Student: How does a small helical binder grip a sheet whose exposed face is largely hydrophobic, yet bordered by charged side chains and open backbone groups? That is the problem posed by this DUF503 domain-containing protein from Chloroflexota.

The target sequence is: MKVAVCRITLRLHDNRSLKGKRHVVRSLIDRLRHRFDASVAEVGDQDRLKSALIGVAVVNGGARHATDMMDRVVEYAETQLFEADIVDLERELIDLD

The starting minibinder is: MLSEEEARRMIEAVVSAYREGKISYDRMQRFVLFLASRKHGEDPRLTEEERRALKEIIREAGR

Predicted complex (target, then binder):
């Protein structure tokens, strides 16, 4: 069984309020959760106006399937962002066998 | 912040609880995300109920 984890760093363009940030972040998280069988949450930078850290976890029986799913998550996230950019990605694969 | 070895052990306990039918697939993945995030000093916030459930899983694993 394999665990794929990704930490996505967002930079939010011209955002001036935590309300505006929460809208962008919640929208992305909800879209990812709806589309994929993955755990998605904000994991850091909650107190920053122009930065957000989004965590994603997929647990699957095979490394190829977990990696492929994470590739799709990242690609889809890129298509859903208009007011922010992905400026960093950190990925891990954990083998539990 | 969890060490790499601690996080791996706790993640193994969570996956085992899922395989034994004690928690759902969605809950397993949520706890895995939390533990992996804690390894990096991050906090994806669990509910109070989720925190208690996770602690019980870790405790039962005998670690």
């Amino acid at each position: 069984m394999k665990v794929a984890v990704c930490r996505i760093t967002l930079r939010l363009h011209d955002n001036r309020s935590l309300k505006g940030k929460r809208h962008v972040v919640r929208s992305l998280i909800d879209r990812l959760r709806h589309r994929f069988d993955a755990s998605v949450a904000e994991v850091g930078d909650q107190d920053r106006l122009k930065s957000a850290l989004i965590g994603v976890a997929v647990v699957n029986g095979g490394a190829r399937h977990a990696t492929d799913m994470m590739d799709r998550v990242v690609e889809y996230a890129e298509t859903q962002l208009f007011e922010a950019d992905i400026v960093d990605l950190e990925r891990e694969l954990i083998d539990l066998d | 912040m969890l060490s790499e070895e601690e996080a791996r052990r706790m993640i193994e306990a969570v996956v085992s609880a899922y395989r034994e039918g004690k928690i759902s697939y969605d809950r397993m993945q949520r706890f895995v995300l939390f533990l992996a995030s804690r390894k990096h000093g991050e906090d994806p916030r669990l509910t109070e109920e989720e925190r208690r459930a996770l602690k019980e899983i870790i405790r039962e694993a005998g670690r």

Tutor: The binder lays its second helix across the sheet, with its first helix near the target's chain ends and a loop beside target Val43. All the structures here are computed, and each effect reflects a model's assessment of the interface, not a measurement. We compare each design with the baseline, the best one so far.

Student: In the binder's second helix, Ala36 rests against target Val5. What does Ala36→Val do?

Tutor: Predicted affinity increases, and Val36 enters the baseline. It meets the same Val5, so its extra methyl groups probably fill the space over this hydrophobic strand more fully.

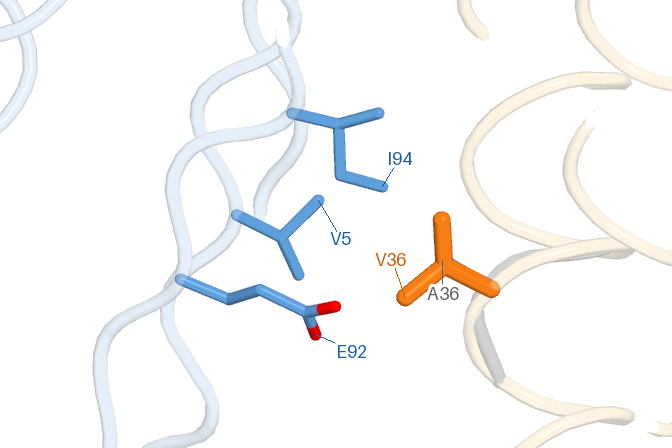
Ala36→Val beside target Val5, Glu92 and Ile94, with the old side chain gray, the new one orange and target residues blue. Dashes in these pictures mark polar contacts in a single prediction; the text goes by what most predictions agree on, which may be fewer bonds.

Student: One turn along, binder His40 lies against target Arg7 and hydrogen-bonds to Glu92. What about His40→Lys?

Tutor: Predicted affinity decreases sharply. Lysine only grazes Glu92, and binder Val15 loses target Leu96. A positive charge might seem suited to Glu92, but Arg7 is also close, and the largely neutral histidine ring probably suits that mixed pair better.

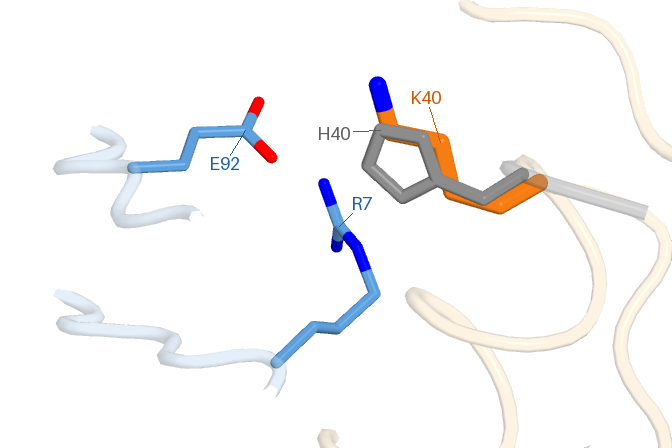
His40→Lys with target Arg7 and Glu92.

Student: Arg8, in the binder's first helix, hydrogen-bonds to the backbone of target Asp95. How does Arg8→Ala fare?

Tutor: There is a large decrease in predicted affinity. Alanine makes no lasting contact with the target, which suggests that arginine's long reach helps tether this helix to the end of the target chain.

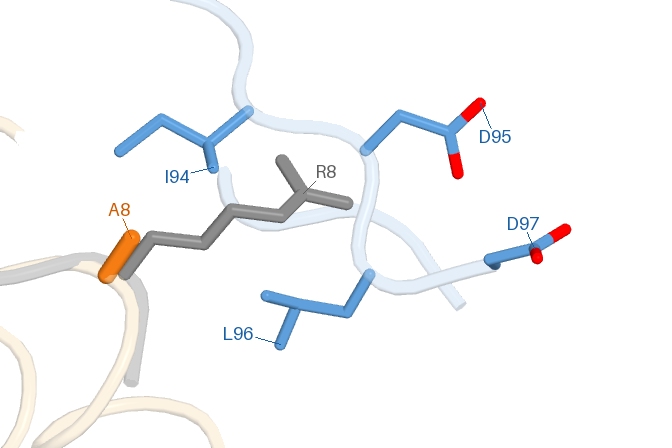
Arg8→Ala near target Ile94, Asp95, Leu96 and Asp97.

Student: Binder Glu12, on the same helix, just brushes target Leu96. What happens with Glu12→Met?

Tutor: Predicted affinity decreases. Methionine touches Leu96 just as lightly, so the more hydrophobic side chain gains no real packing. The contacts don't explain the loss.

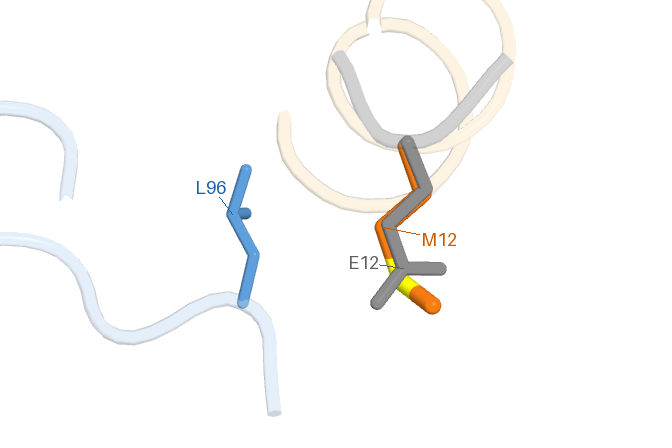
Glu12→Met next to target Leu96.

Student: Binder Ile11 touches target Leu96, binder Asp26 sits near the like-charged target Asp37, and binder Leu33 covers the target sheet at Ser39, Val40, Ala41, Val43 and Gly55 through Ala57. What comes of Ile11→Pro + Asp26→Pro + Leu33→Tyr?

Tutor: Predicted affinity decreases greatly, and the binder cannot be placed reliably on the target. Proline lacks a backbone hydrogen-bond donor and could disturb either helix, while tyrosine could crowd the sheet. The blame cannot be assigned to any one substitution.

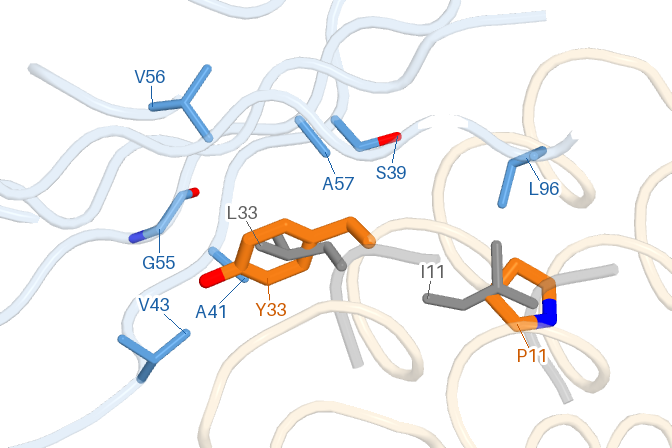
Leu33→Tyr and Ile11→Pro with target Ser39, Ala41, Val43, Gly55 through Ala57, and Leu96.

Student: And Leu33→Ser alone, replacing the binder leucine that spans those strands?

Tutor: Again predicted affinity decreases steeply, with no dependable binding arrangement. Serine is small and polar, and probably cannot cover the shallow patch around target Gly55 and Ala57. That points to Leu33 as a central hydrophobic anchor.

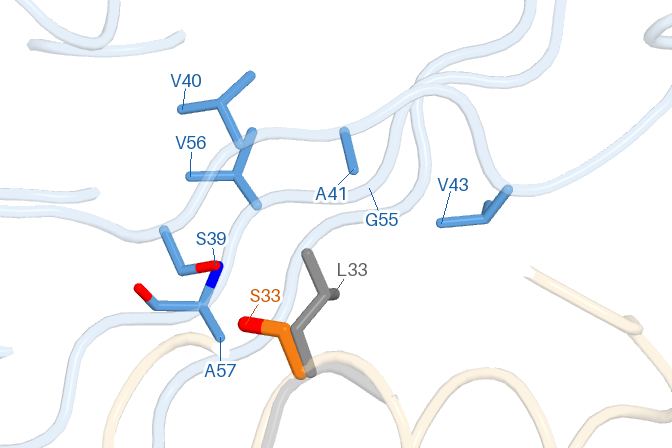
Leu33→Ser, laid onto the baseline's pose, with target Ser39 through Ala41, Val43 and Gly55 through Ala57.

Student: Binder Gln29 hydrogen-bonds to the backbone of target Asp37 and Val59 and nestles against Val58 and Val59, while binder Val36 meets target Val5. What does Gln29→Tyr + Val36→Ala give?

Tutor: It gives a large decrease in predicted affinity and leaves the binder's position uncertain. Returning to alanine undoes an earlier gain, and a rigid tyrosine ring probably cannot reproduce glutamine's bridge between backbone groups. Tyrosine's own share is not isolated here.

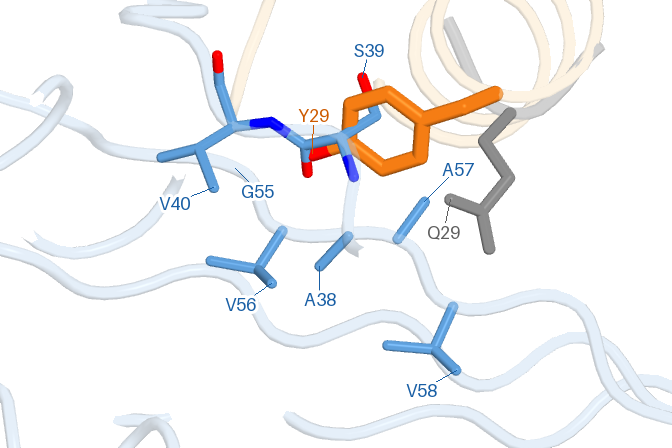
Gln29→Tyr, laid onto the baseline's pose, with target Ala38 through Val40 and Gly55 through Val58.

Student: Early in the binder's second helix, Tyr25 leans on target Asp37 and hydrogen-bonds to the Val59 backbone, sharing those partners with binder Gln29. What about Tyr25→Glu + Gln29→Glu?

Tutor: Predicted affinity decreases markedly. Glu25 hardly reaches Val59, and Glu29 keeps the Val59 backbone bond but loses the one to Asp37. Elsewhere, binder Val15, Val32 and Leu33 lose target Met1, Val59 and Val56, respectively, while binder Tyr18 gains Met1 and binder Arg19 bonds to the target's Leu96 backbone. Adding two carboxylates near Asp37 plausibly shifts the interface through repulsion.

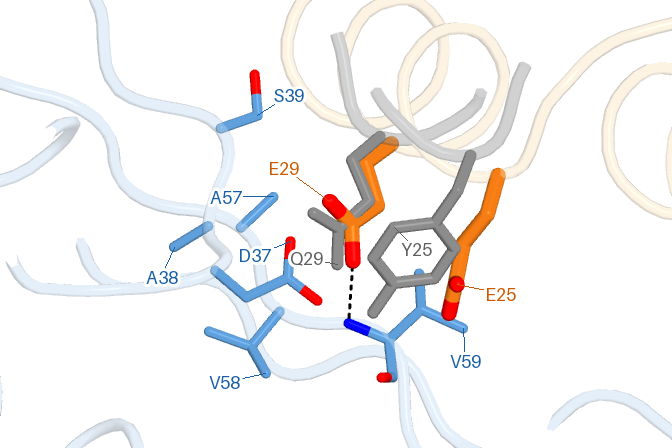
Tyr25→Glu + Gln29→Glu with target Asp37 through Ser39 and Ala57 through Val59.

Student: Binder Met28 sits against target Val59, and binder Val36 against target Val5. How does Met28→Glu + Val36→Thr turn out?

Tutor: The decrease in predicted affinity is large, and no trustworthy complex emerges. Both substitutions bring polar groups toward valines, which offer no hydrogen bonds from their side chains to replace lost water. That is a likely cost, though either substitution could dominate.

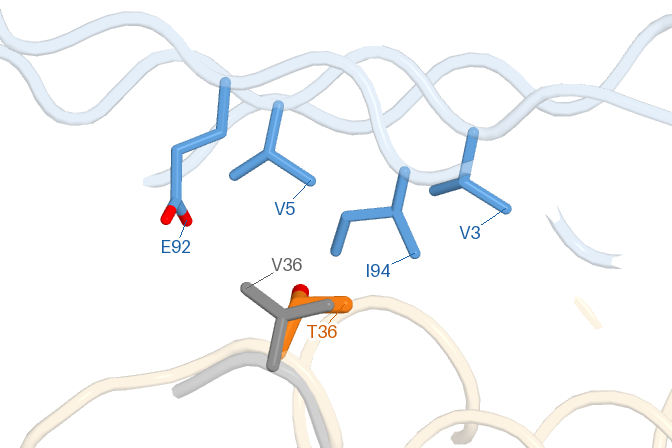
Val36→Thr among target Val3, Val5, Glu92 and Ile94.

Student: Back at binder His40, with its contacts to target Arg7 and Glu92, what does His40→Asn do?

Tutor: Predicted affinity decreases, though less than with lysine. Asparagine only skims both partners and loses the hydrogen bond. It avoids placing a positive charge by Arg7, but seems to lack the ring's reach and surface.

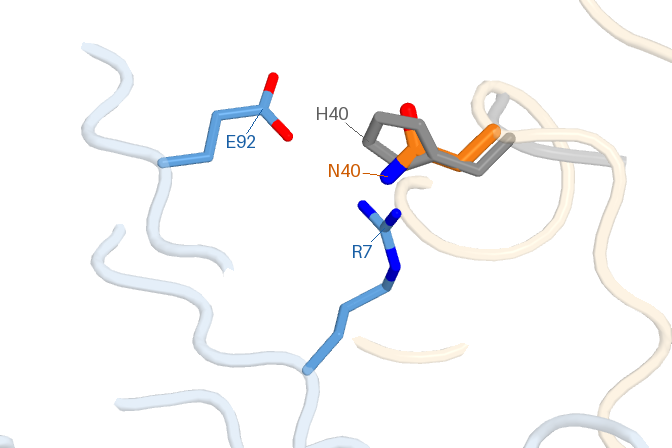
His40→Asn with target Arg7 and Glu92.

Student: Next to it, binder Lys39 forms a salt bridge with target Glu92. What follows from Lys39→Ala?

Tutor: This design decreases predicted affinity. Alanine has no persistent target contact, and although binder Glu4 no longer sits near the like-charged Glu92, losing the salt bridge apparently matters more.

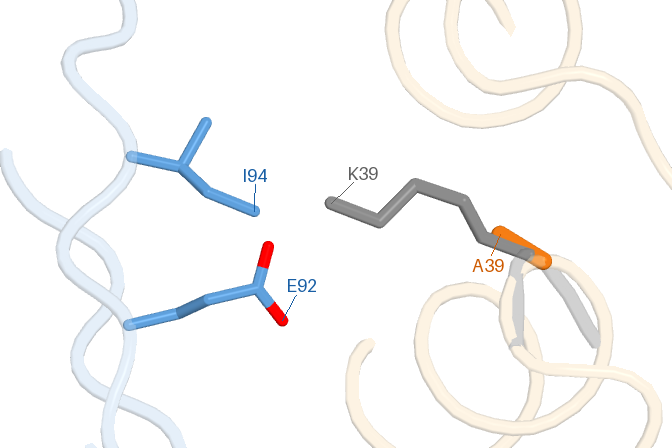
Lys39→Ala near target Glu92 and Ile94.

Student: In the binder's loop, Glu42 makes a salt bridge with target Arg7 and lies against Val43 and Leu53. And Glu42→Gln?

Tutor: Predicted affinity is essentially unchanged, so the baseline keeps Glu42. Glutamine gives up the salt bridge but still meets Val43 and Leu53. This suggests that the negative charge contributes little overall, provided the side chain keeps its shape and packing.

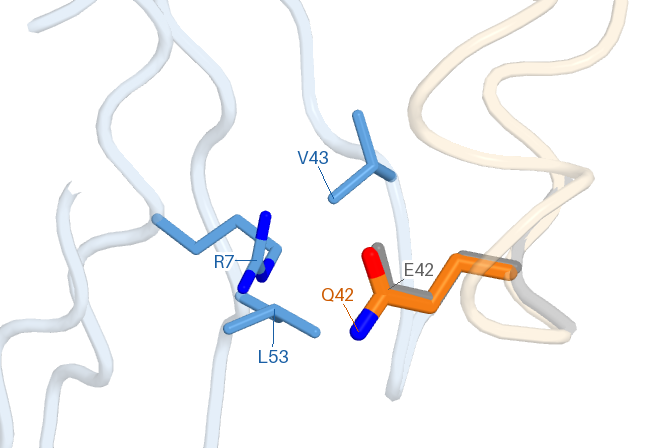
Glu42→Gln with target Arg7, Val43 and Leu53.

Student: Binder Tyr25 contacts target Asp37 and bonds to the Val59 backbone. In the loop, the backbone of binder Asp43 hydrogen-bonds to target Gln46 and the Val43 backbone. What does Tyr25→His + Asp43→Asn do?

Tutor: Predicted affinity increases greatly, and both substitutions join Val36 in the baseline. His25 keeps the Val59 bond without leaning on Asp37, Asn43 preserves the loop's backbone bonds, and binder Tyr18 now reaches target Met1. A smaller ring may seat better, or removing a loop charge may help, but the contacts don't explain so large a gain or show which substitution supplies it.

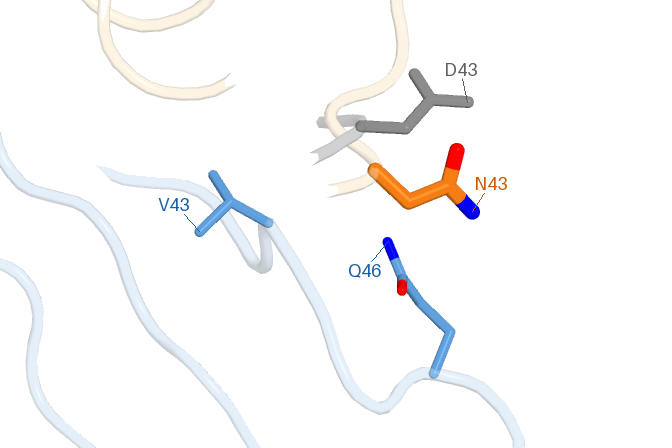
Asp43→Asn beside target Val43 and Gln46.

Student: The next loop residue, binder Pro44, rests on target Val43. How does Pro44→Lys compare?

Tutor: Predicted affinity decreases sharply. Yet lysine touches target Ala41 as well as Val43, and binder His25 gains a hydrogen bond to target Asp37, so the contacts don't account for it. Perhaps proline's rigidity holds the loop in shape for backbone pairing.

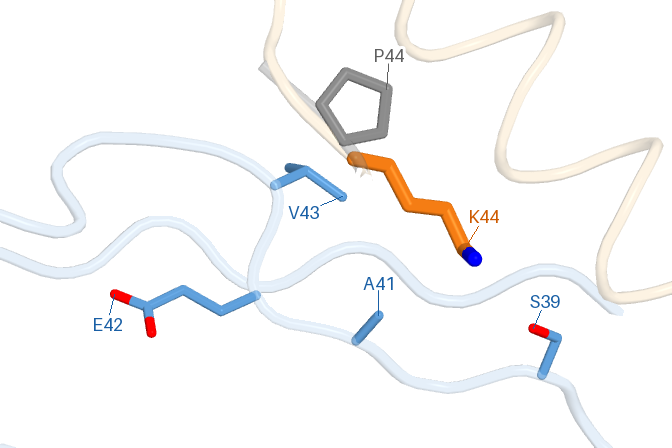
Pro44→Lys with target Ser39, Ala41, Glu42 and Val43.

Student: In this baseline, binder Glu42 lies against target Arg7, Val43 and Leu53, still forming its salt bridge. What about Glu42→Lys?

Tutor: A steep decrease in predicted affinity follows, and only the Leu53 contact survives. Since neutral glutamine is tolerated, the missing salt bridge is an unlikely explanation by itself. Repulsion from Arg7 and lost packing against Val43 fit both results better.

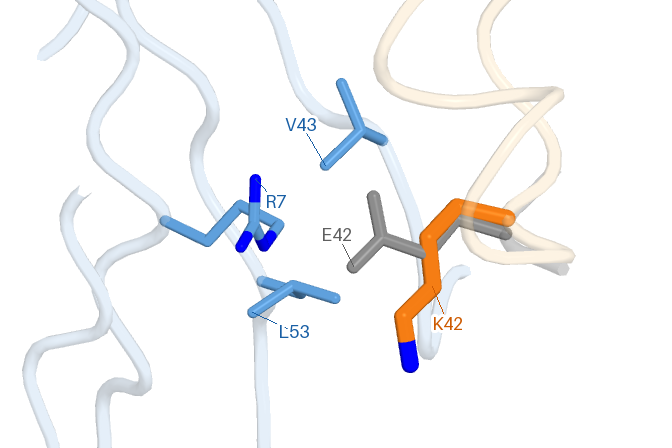
Glu42→Lys with target Arg7, Val43 and Leu53.

Student: Binder Arg19 touches target Met1, binder Met28 meets target Val59, and binder Val32 meets target Val3 and Val59. What is the result of Arg19→Glu + Met28→Ala + Val32→Ala?

Tutor: Predicted affinity increases, and all three are carried forward. Glu19 still touches Met1, while the alanines make only glancing contact with those valines. Meanwhile, binder Glu12 settles against target Leu96, binder His25 bonds to target Asp37, and binder Leu33 reaches target Val43. Smaller side chains may let the helices seat better, though no single substitution can take the credit.

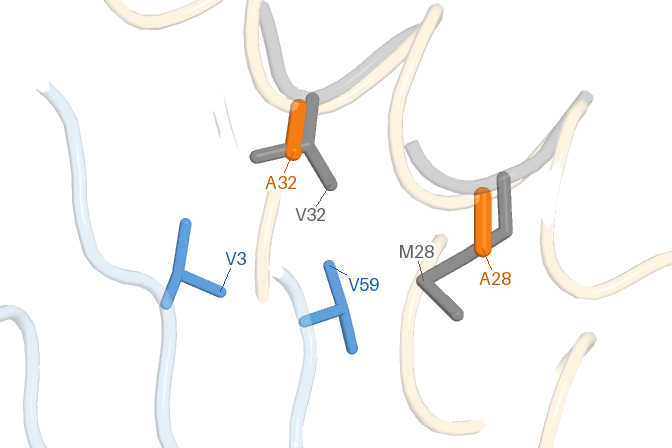
Met28→Ala and Val32→Ala beside target Val3 and Val59.

Student: Binder Gln29 still bridges the backbone of target Asp37 and Val59. What does Gln29→Glu do on its own?

Tutor: It decreases predicted affinity greatly. Glutamate stays against target Val58 and Val59 and keeps the Val59 bond, but both it and binder His25 lose their hydrogen bonds to Asp37. The shape is nearly the same, so the likely cause is exchanging an amide donor for a negative charge next to Asp37.

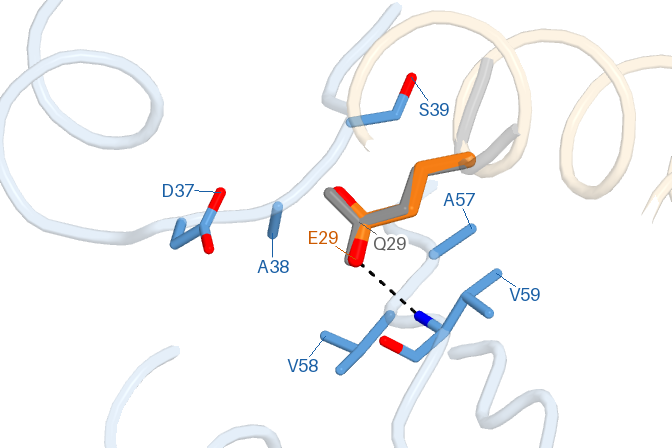
Gln29→Glu with target Asp37 through Ser39 and Ala57 through Val59.

Student: Binder Val36 remains against target Val5. What happens with Val36→Tyr?

Tutor: Predicted affinity decreases by a wide margin. Tyrosine reaches target Arg7 and Glu92 as well as Val5, but binder His40 loses its Glu92 bond and binder Ile11 loses target Leu96. The ring probably overfills a space that suits valine, making contacts at its neighbours' expense.

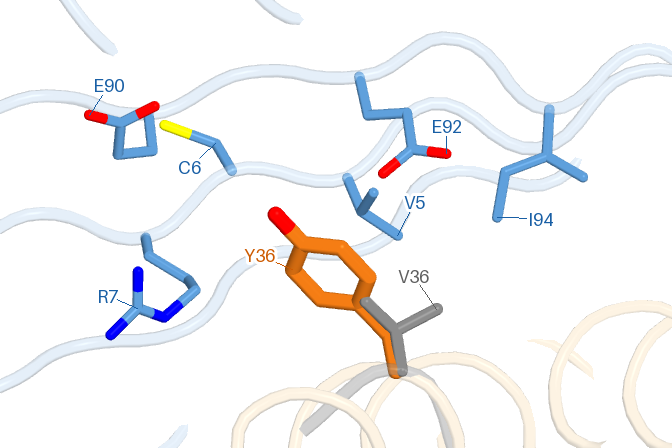
Val36→Tyr among target Val5, Cys6, Arg7, Glu90, Glu92 and Ile94.

Student: Which design comes out best overall?

Tutor: The one carrying Arg19→Glu + Tyr25→His + Met28→Ala + Val32→Ala + Ala36→Val + Asp43→Asn. It shows a large increase in predicted affinity over the start, and its interface is modelled with confidence.

Its sequence is: MLSEEEARRMIEAVVSAYEEGKISHDRAQRFALFLVSRKHGENPRLTEEERRALKEIIREAGR

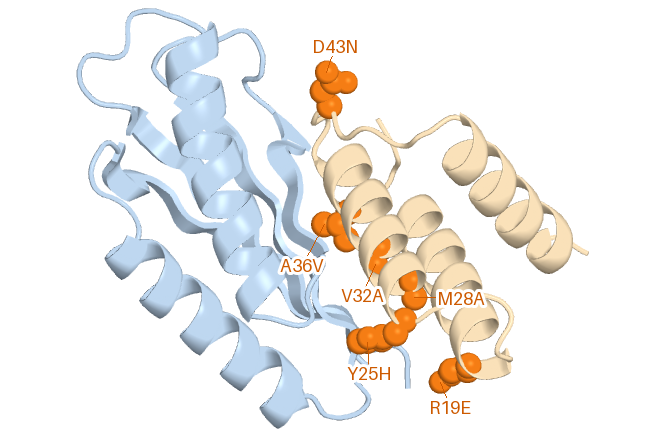
The whole final complex, with the target pale blue, the binder pale orange and side chains that differ from the start as orange spheres.

Student: So what does this target want from a binder?

Tutor: The predictions favor a closely fitted hydrophobic centre on the binder's second helix, with Leu33 spanning the sheet and a compact Val36 over target Val5. At one end, they favor the neutral amide of binder Gln29 bridging target backbone groups. At the other, they favor binder His40 and Lys39 engaging target Glu92. Binder Arg8 appears to tether the first helix, while the loop does best with Pro44 and either glutamate or glutamine at position 42. Binder His25 with Asn43 is favored as a set, as is Glu19 with Ala28 and Ala32.

On the binder, the predictions argue against a small polar residue at 33, a bulky ring at 36, negative charge at 29, and lysine at 40, 42 or 44. Helix prolines and polar groups facing the target's valines also look risky, though that evidence comes from combined substitutions. Added contacts alone are a poor guide here: the predictions favor side chains whose size fits the sheet and whose charge and hydrogen bonding suit its rim.